# Substitutions in a minibinder against Clostridiaceae thioredoxin

The target is thioredoxin from Clostridiaceae.

Target sequence: MIPNIYDTDFMKEVLNEEKLVLVDFSAIWCGPCKMVAPILEEIAYENDNVKIVKMDVDVSPFISRKYRINSIPNIKFFKNGRVVDEIIGFVPKRQIEEVINRNLEQYIDEEF

Starting minibinder: SPLSPRLTRLLQQLMEIMIREGGEYEDEFADVILEFIADSLDATEKAAEDALKKGLSAKEAIAALKKAHEDYKAANQ

Predicted structure:
């Protein structure tokens, strides 16, 4: 199950995490966010190489402001404390998986 | 833990100052607050309240918040 995190958790759970992190920015009033949530639960269950967390933009205003979240759902991809990719709006599972895979493959190249 | 309503309101007031005085302060302020709230919500609230009571500019408020965070870390080593 994907945990909800708050502004106070972001440094530890996202910026200091060694894995690729997907941050799902959402809100309780967001219908399309409800459609994305079960897709991300499937990916989290199937893929040990990523970490996925949720952030509510109404509850965590500082991180939402810092990363300029102007439209939800918004999935931001973090690696080594930096945004490396994003997906805005509802997309099918395969598109999320493609973005995951290209950001995992970049680190293979860096090791050589 | 979510921010308290009071702390949220204080930080929103400070963010308004940052935006009004130039976009460059907005990002710096957010970074400073992110580090401070990770260490102590109570100390952040006190420092934010003090900065607003003093009527500090964006630059002065950021400097005061950085100093308050450094003082907190020194006292809690």

Every structure and every verdict on binding here is a prediction from a modeled interface, not a measurement.

## 1. What does L11V do to the starting design?

L11, in the binder's first helix, rests against target F62. Shortening it to valine is expected to reduce affinity. The variant has no reliable modeled pose, but valine may be too short to reach the aromatic ring.

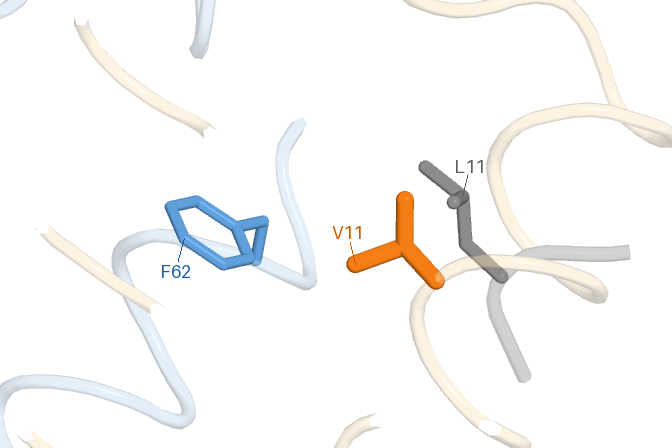
L11V beside target F62, with the old side chain in gray, the new one in orange and the target in blue. Only one of the repeated predictions is pictured each time, with dashes for its possible hydrogen bonds; a bond that most other predictions lack is treated as absent in the text.

## 2. How do F29L and L41K fare together?

Binder F29, in helix 2, contacts target F62, while binder L41, in helix 3, meets target T8. F29L/L41K is predicted to be harmful. The binder's placement becomes uncertain, and either substitution could be responsible.

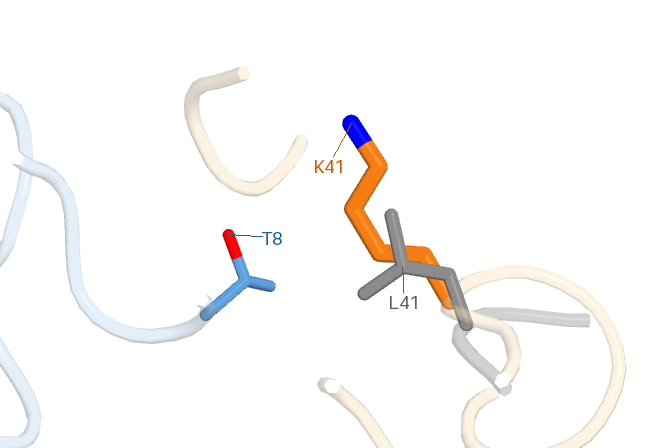
L41K and target T8.

## 3. What happens with L34W?

Binder L34, in helix 2, nestles among target M11, I63 and K66. Tryptophan here is expected to reduce affinity. No convincing complex emerges, possibly because the double ring is too large for the space leucine fills.

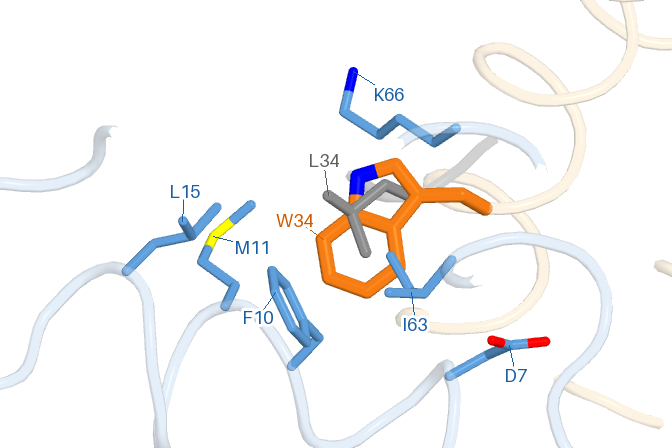
L34W among target D7, F10, M11, L15, I63 and K66.

## 4. What is the effect of I37Y?

Farther along helix 2, binder I37 lies against target D7 and T8. The substitution is predicted to be harmless, though it brings no gain and is not kept. Its pose is too uncertain to explain why.

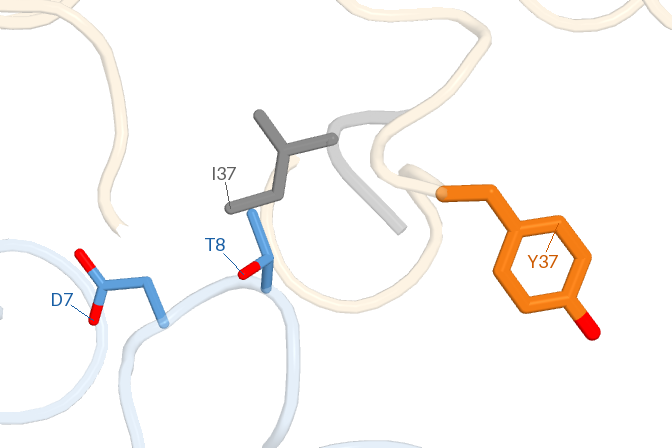
I37Y overlaid on the parent's pose, near target D7 and T8.

## 5. What comes of I19Y/L34Y?

Binder I19, in helix 1, only grazes target R65, whereas binder L34 sits against target M11, I63 and K66. The two tyrosines are expected to reduce affinity. There is no dependable pose; crowding at position 34 is plausible, but this variant cannot separate the two effects.

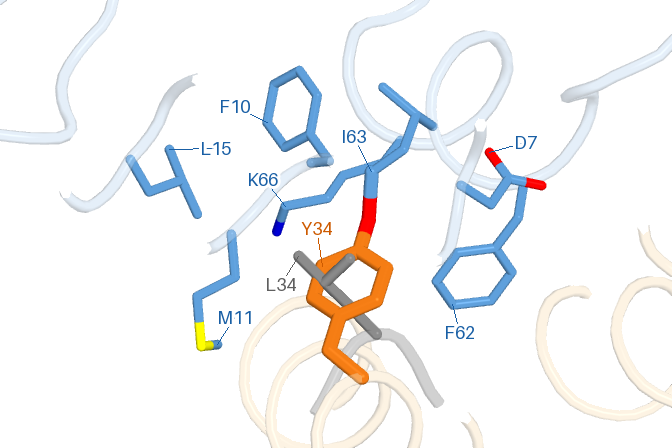
L34Y surrounded by target residues including F10, M11, F62, I63 and K66.

## 6. How does A30T affect the design?

Binder A30, in helix 2, touches target K66. Threonine is expected to enhance affinity, and this variant becomes the parent sequence, the basis for further substitutions.

T30 keeps the contact with target K66 and also reaches F62, suggesting that the slightly larger side chain fills spare room. Binder P2 and L3 gain contacts with target V59 and D7, respectively. The salt bridges rearrange too: binder D27 switches from target R68 to K66, and binder E26 and D31 lose their respective bridges to target R65 and K66.

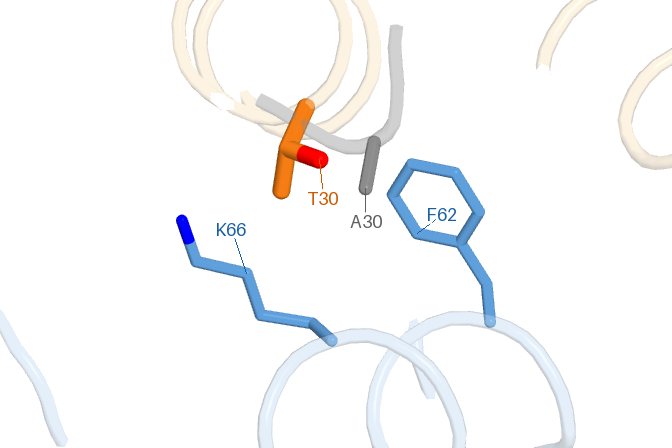
A30T with target F62 and K66.

## 7. Does E35L make a difference?

Binder E35, in helix 2, leans on target M11. Leucine is predicted to be neutral and is not adopted. It touches the same methionine, and binder D31 regains its salt bridge to target K66. Glutamate's carbon stem may already supply the packing this spot needs.

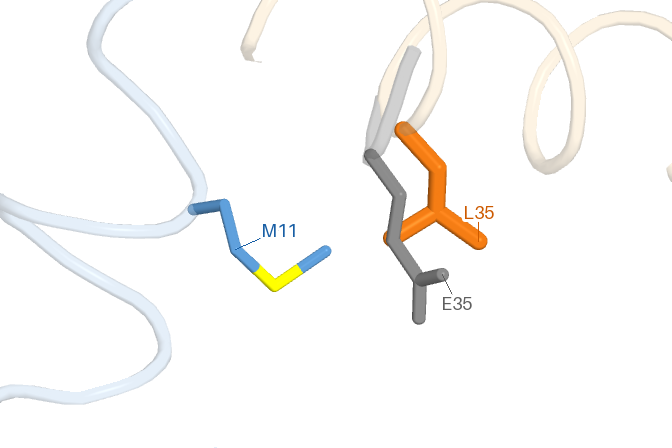
E35L next to target M11.

## 8. What follows from L3Q?

In the parent sequence, L3 of the binder's opening loop contacts target D7. The prediction is that glutamine is harmful. With no trustworthy pose, the cause is unclear, though the loop may favor a nonpolar side chain here.

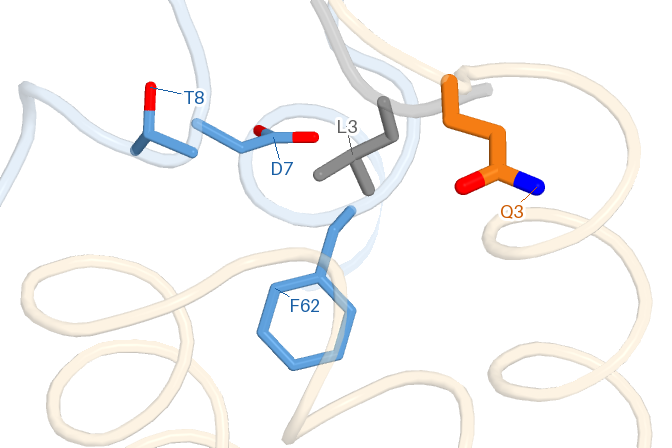
L3Q superimposed on the parent's pose, with target D7, T8 and F62.

## 9. How does the binder respond to S1Y?

Binder S1 makes a backbone hydrogen bond to target T8. Tyrosine is expected to leave affinity about the same, so serine stays. The bond persists, probably because a backbone interaction depends little on the side chain.

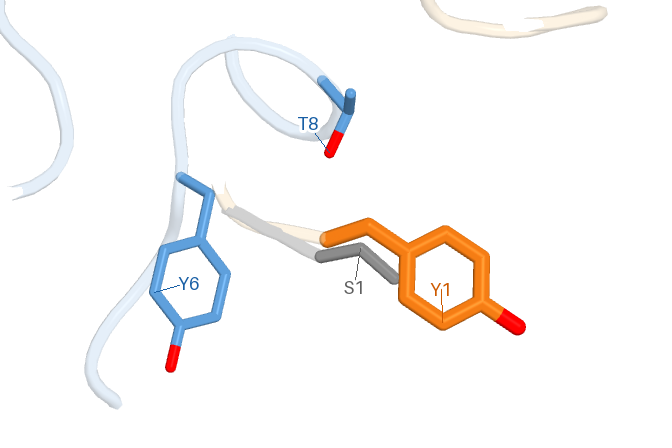
S1Y near target Y6 and T8.

## 10. What does the charge reversal D31R do?

Binder D31, in helix 2, now makes only glancing contact with target M11. Arginine is expected to enhance affinity greatly, and it joins T30 in the parent sequence.

R31 settles against target M11, and its long carbon stem likely suits methionine better than a short, charged aspartate does. Removing a negative charge from an acidic helix may also help, since the packing alone does not clearly explain so large an effect.

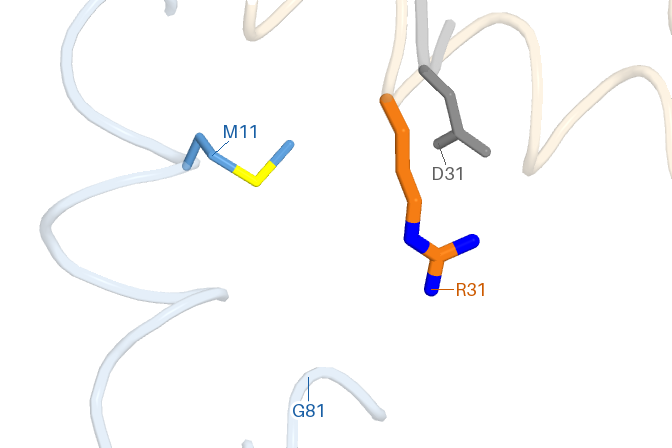
D31R with target M11 and G81.

## 11. Where does E26Q/F29Y lead?

Binder E26, in helix 2, lies along target K66 and forms salt bridges with both K66 and R68; binder F29 meets target F62. This pair is predicted to be very harmful. Q26 merely brushes the two basic residues, while Y29 still contacts target F62. Lost charge pairing is a likely cause, although tyrosine's added hydroxyl could contribute.

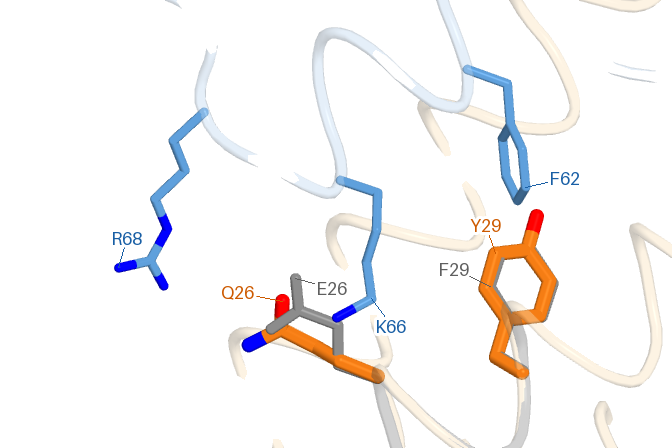
E26Q/F29Y facing target F62, K66 and R68.

## 12. What about F29H?

Here only binder F29, the aromatic partner of target F62, changes. Histidine is expected to reduce affinity. H29 holds no lasting contact with the target, and binder P2 loses target V59, although binder Q12 gains target P61 and binder M15 gains target R65 and K66. A smaller, more polar ring seems a poor match for this hydrophobic spot.

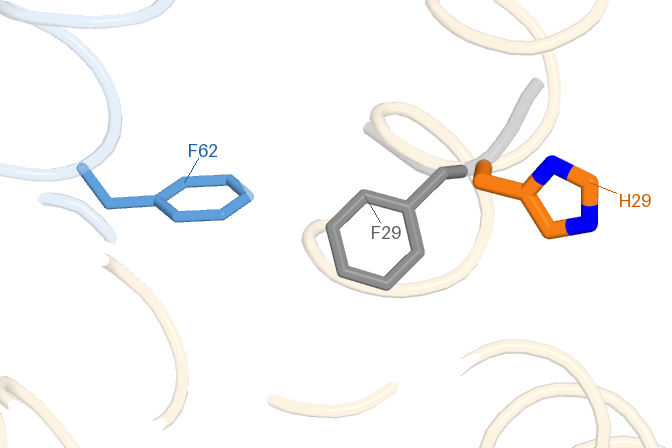
F29H and target F62.

## 13. How does L3Y compare with the parent sequence?

Binder L3 rests on target D7. A tyrosine in its place is predicted to be harmful. Y3 keeps that contact and adds a hydrogen bond to it, and binder M15 reaches target K66. However, binder S1 loses its bond to target T8, and binder P2 leaves target Y6 and V59. The bulky ring may win its own interaction by displacing the loop.

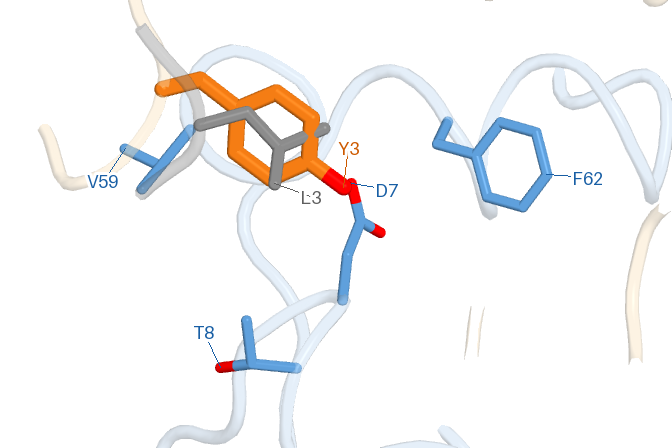
L3Y amid target D7, T8, V59 and F62.

## 14. What is the result of E26R/I33M?

Binder E26 pairs with target K66 and R68, and binder I33, on the same helix, touches target F62. Together the substitutions are expected to reduce affinity sharply. No reliable pose is found. Arginine would plausibly repel the two positive target residues, but a cost from methionine cannot be excluded.

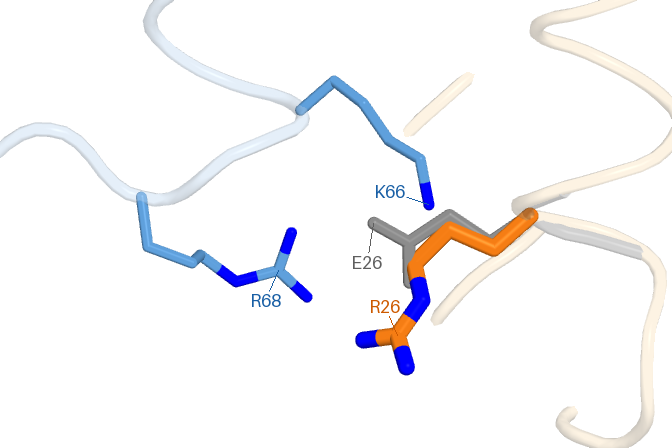
E26R laid over the parent's pose, beside target K66 and R68.

## 15. What does L34Y do on its own?

In the current parent sequence, binder L34 contacts target F10, M11, F62 and I63. Tyrosine is predicted to be very harmful. The binder can no longer be placed with confidence. As with tryptophan, a large, rigid ring probably fits this hydrophobic hollow badly.

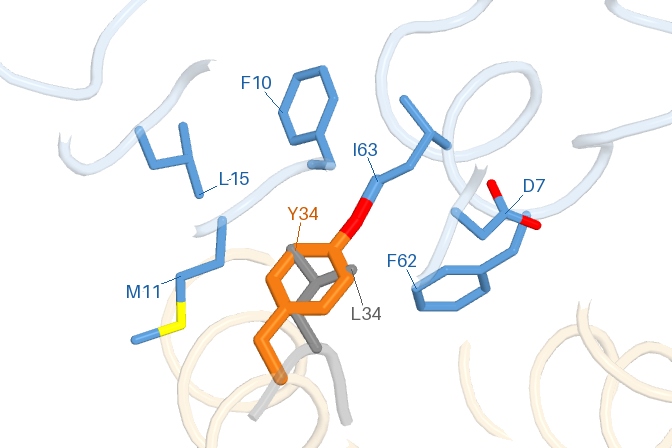
L34Y among target D7, F10, M11, L15, F62 and I63.

## 16. Does P2A change anything?

Binder P2 sits against target Y6 and V59. Expected affinity is essentially unchanged with alanine, and proline is retained. A2 only skims those two residues, which suggests that this packing contributes little.

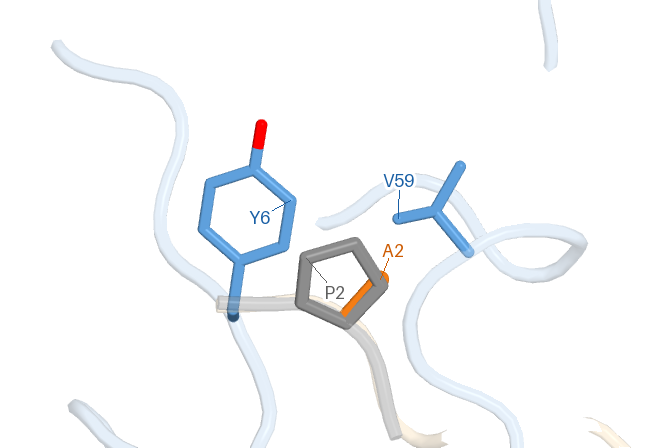
P2A with target Y6 and V59.

## 17. How does L3F turn out?

Binder L3, still in contact with target D7, now becomes phenylalanine. This is expected to reduce affinity. F3 touches target D7 and F62, but binder S1 loses its hydrogen bond to target T8 and binder P2 loses target V59. The resemblance to L3Y points to ring bulk, more than a hydroxyl, as what unsettles the loop.

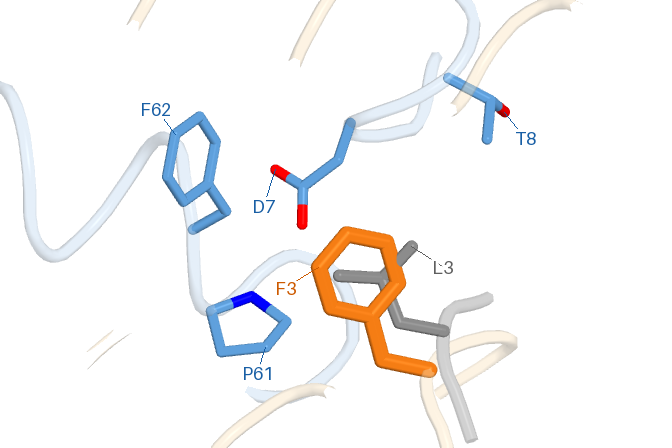
L3F near target D7, T8, P61 and F62.

## 18. What happens when L3I and T8N are combined?

Binder L3 contacts target D7, and the binder's own T8, in helix 1, contacts target P61. L3I/T8N is predicted to be helpful, and both substitutions enter the parent sequence. I3 and N8 each lie against target P61, and the loop's other contacts survive. Isoleucine may offer nonpolar packing without a ring's bulk, but neither substitution can be credited alone.

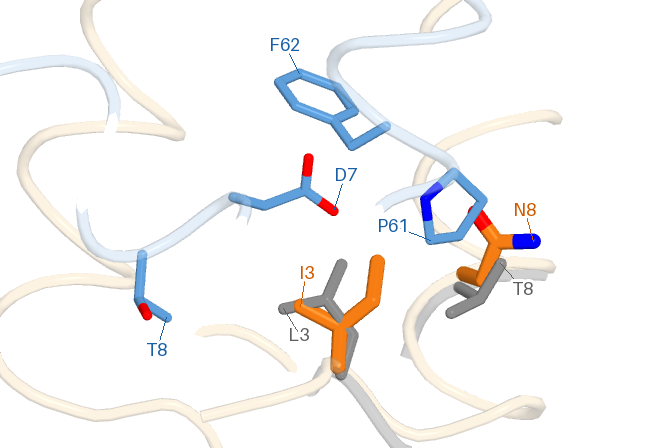
L3I/T8N with target D7, T8, P61 and F62.

## 19. What is the outcome of F29D?

Binder F29 still adjoins target F62. Aspartate is expected to reduce affinity substantially. D29 makes no stable target contact, and binder E26 loses its packing against target K66 and its salt bridges to K66 and R68, while binder M15 gains target R65. A short, charged side chain probably cannot replace the ring, and the disturbance appears to spread along the helix.

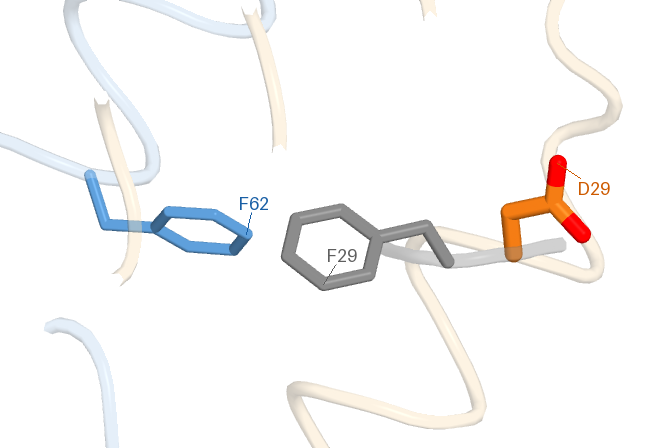
F29D beside target F62.

## Which design ranks highest?

The best design carries L3I/T8N/A30T/D31R. Its interface is modeled with confidence, and its predicted affinity is far better than that of the starting design.

Final sequence: SPISPRLNRLLQQLMEIMIREGGEYEDEFTRVILEFIADSLDATEKAAEDALKKGLSAKEAIAALKKAHEDYKAANQ

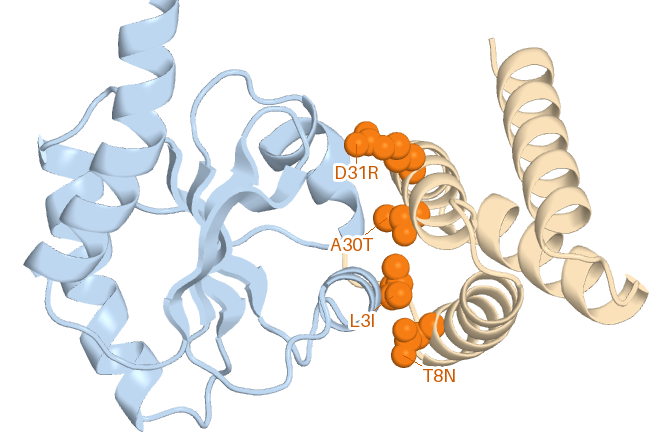
The whole final complex, with the target in pale blue, the binder in pale orange and the side chains of L3I/T8N/A30T/D31R as orange spheres.

## What does this target want from a binder?

The predictions favor closely fitted hydrophobic packing around target F62, supplied by binder L11, M15, F29, I33 and L34. Phenylalanine is preferred at 29, and leucine at 11 and at 34, which also reaches target F10, M11 and I63. Two substitutions are predicted to help on their own: threonine at 30, against target F62 and K66, and especially arginine at 31, against target M11.

Around this core, the models favor acidic partners for the target's basic residues. Binder E26 pairs with target K66 and R68, binder D27 with target K66, and binder E16 with target R65, although none of these was varied alone. Near target P61, binder I3 and N8 are favored as a pair. Binder positions 1, 2, 35 and 37 each tolerate the one substitution tried.

The predictions argue against large rings at binder positions 3 and 34, glutamine at 3, valine at 11, histidine or aspartate at 29 and, less certainly, removing the negative charge at 26.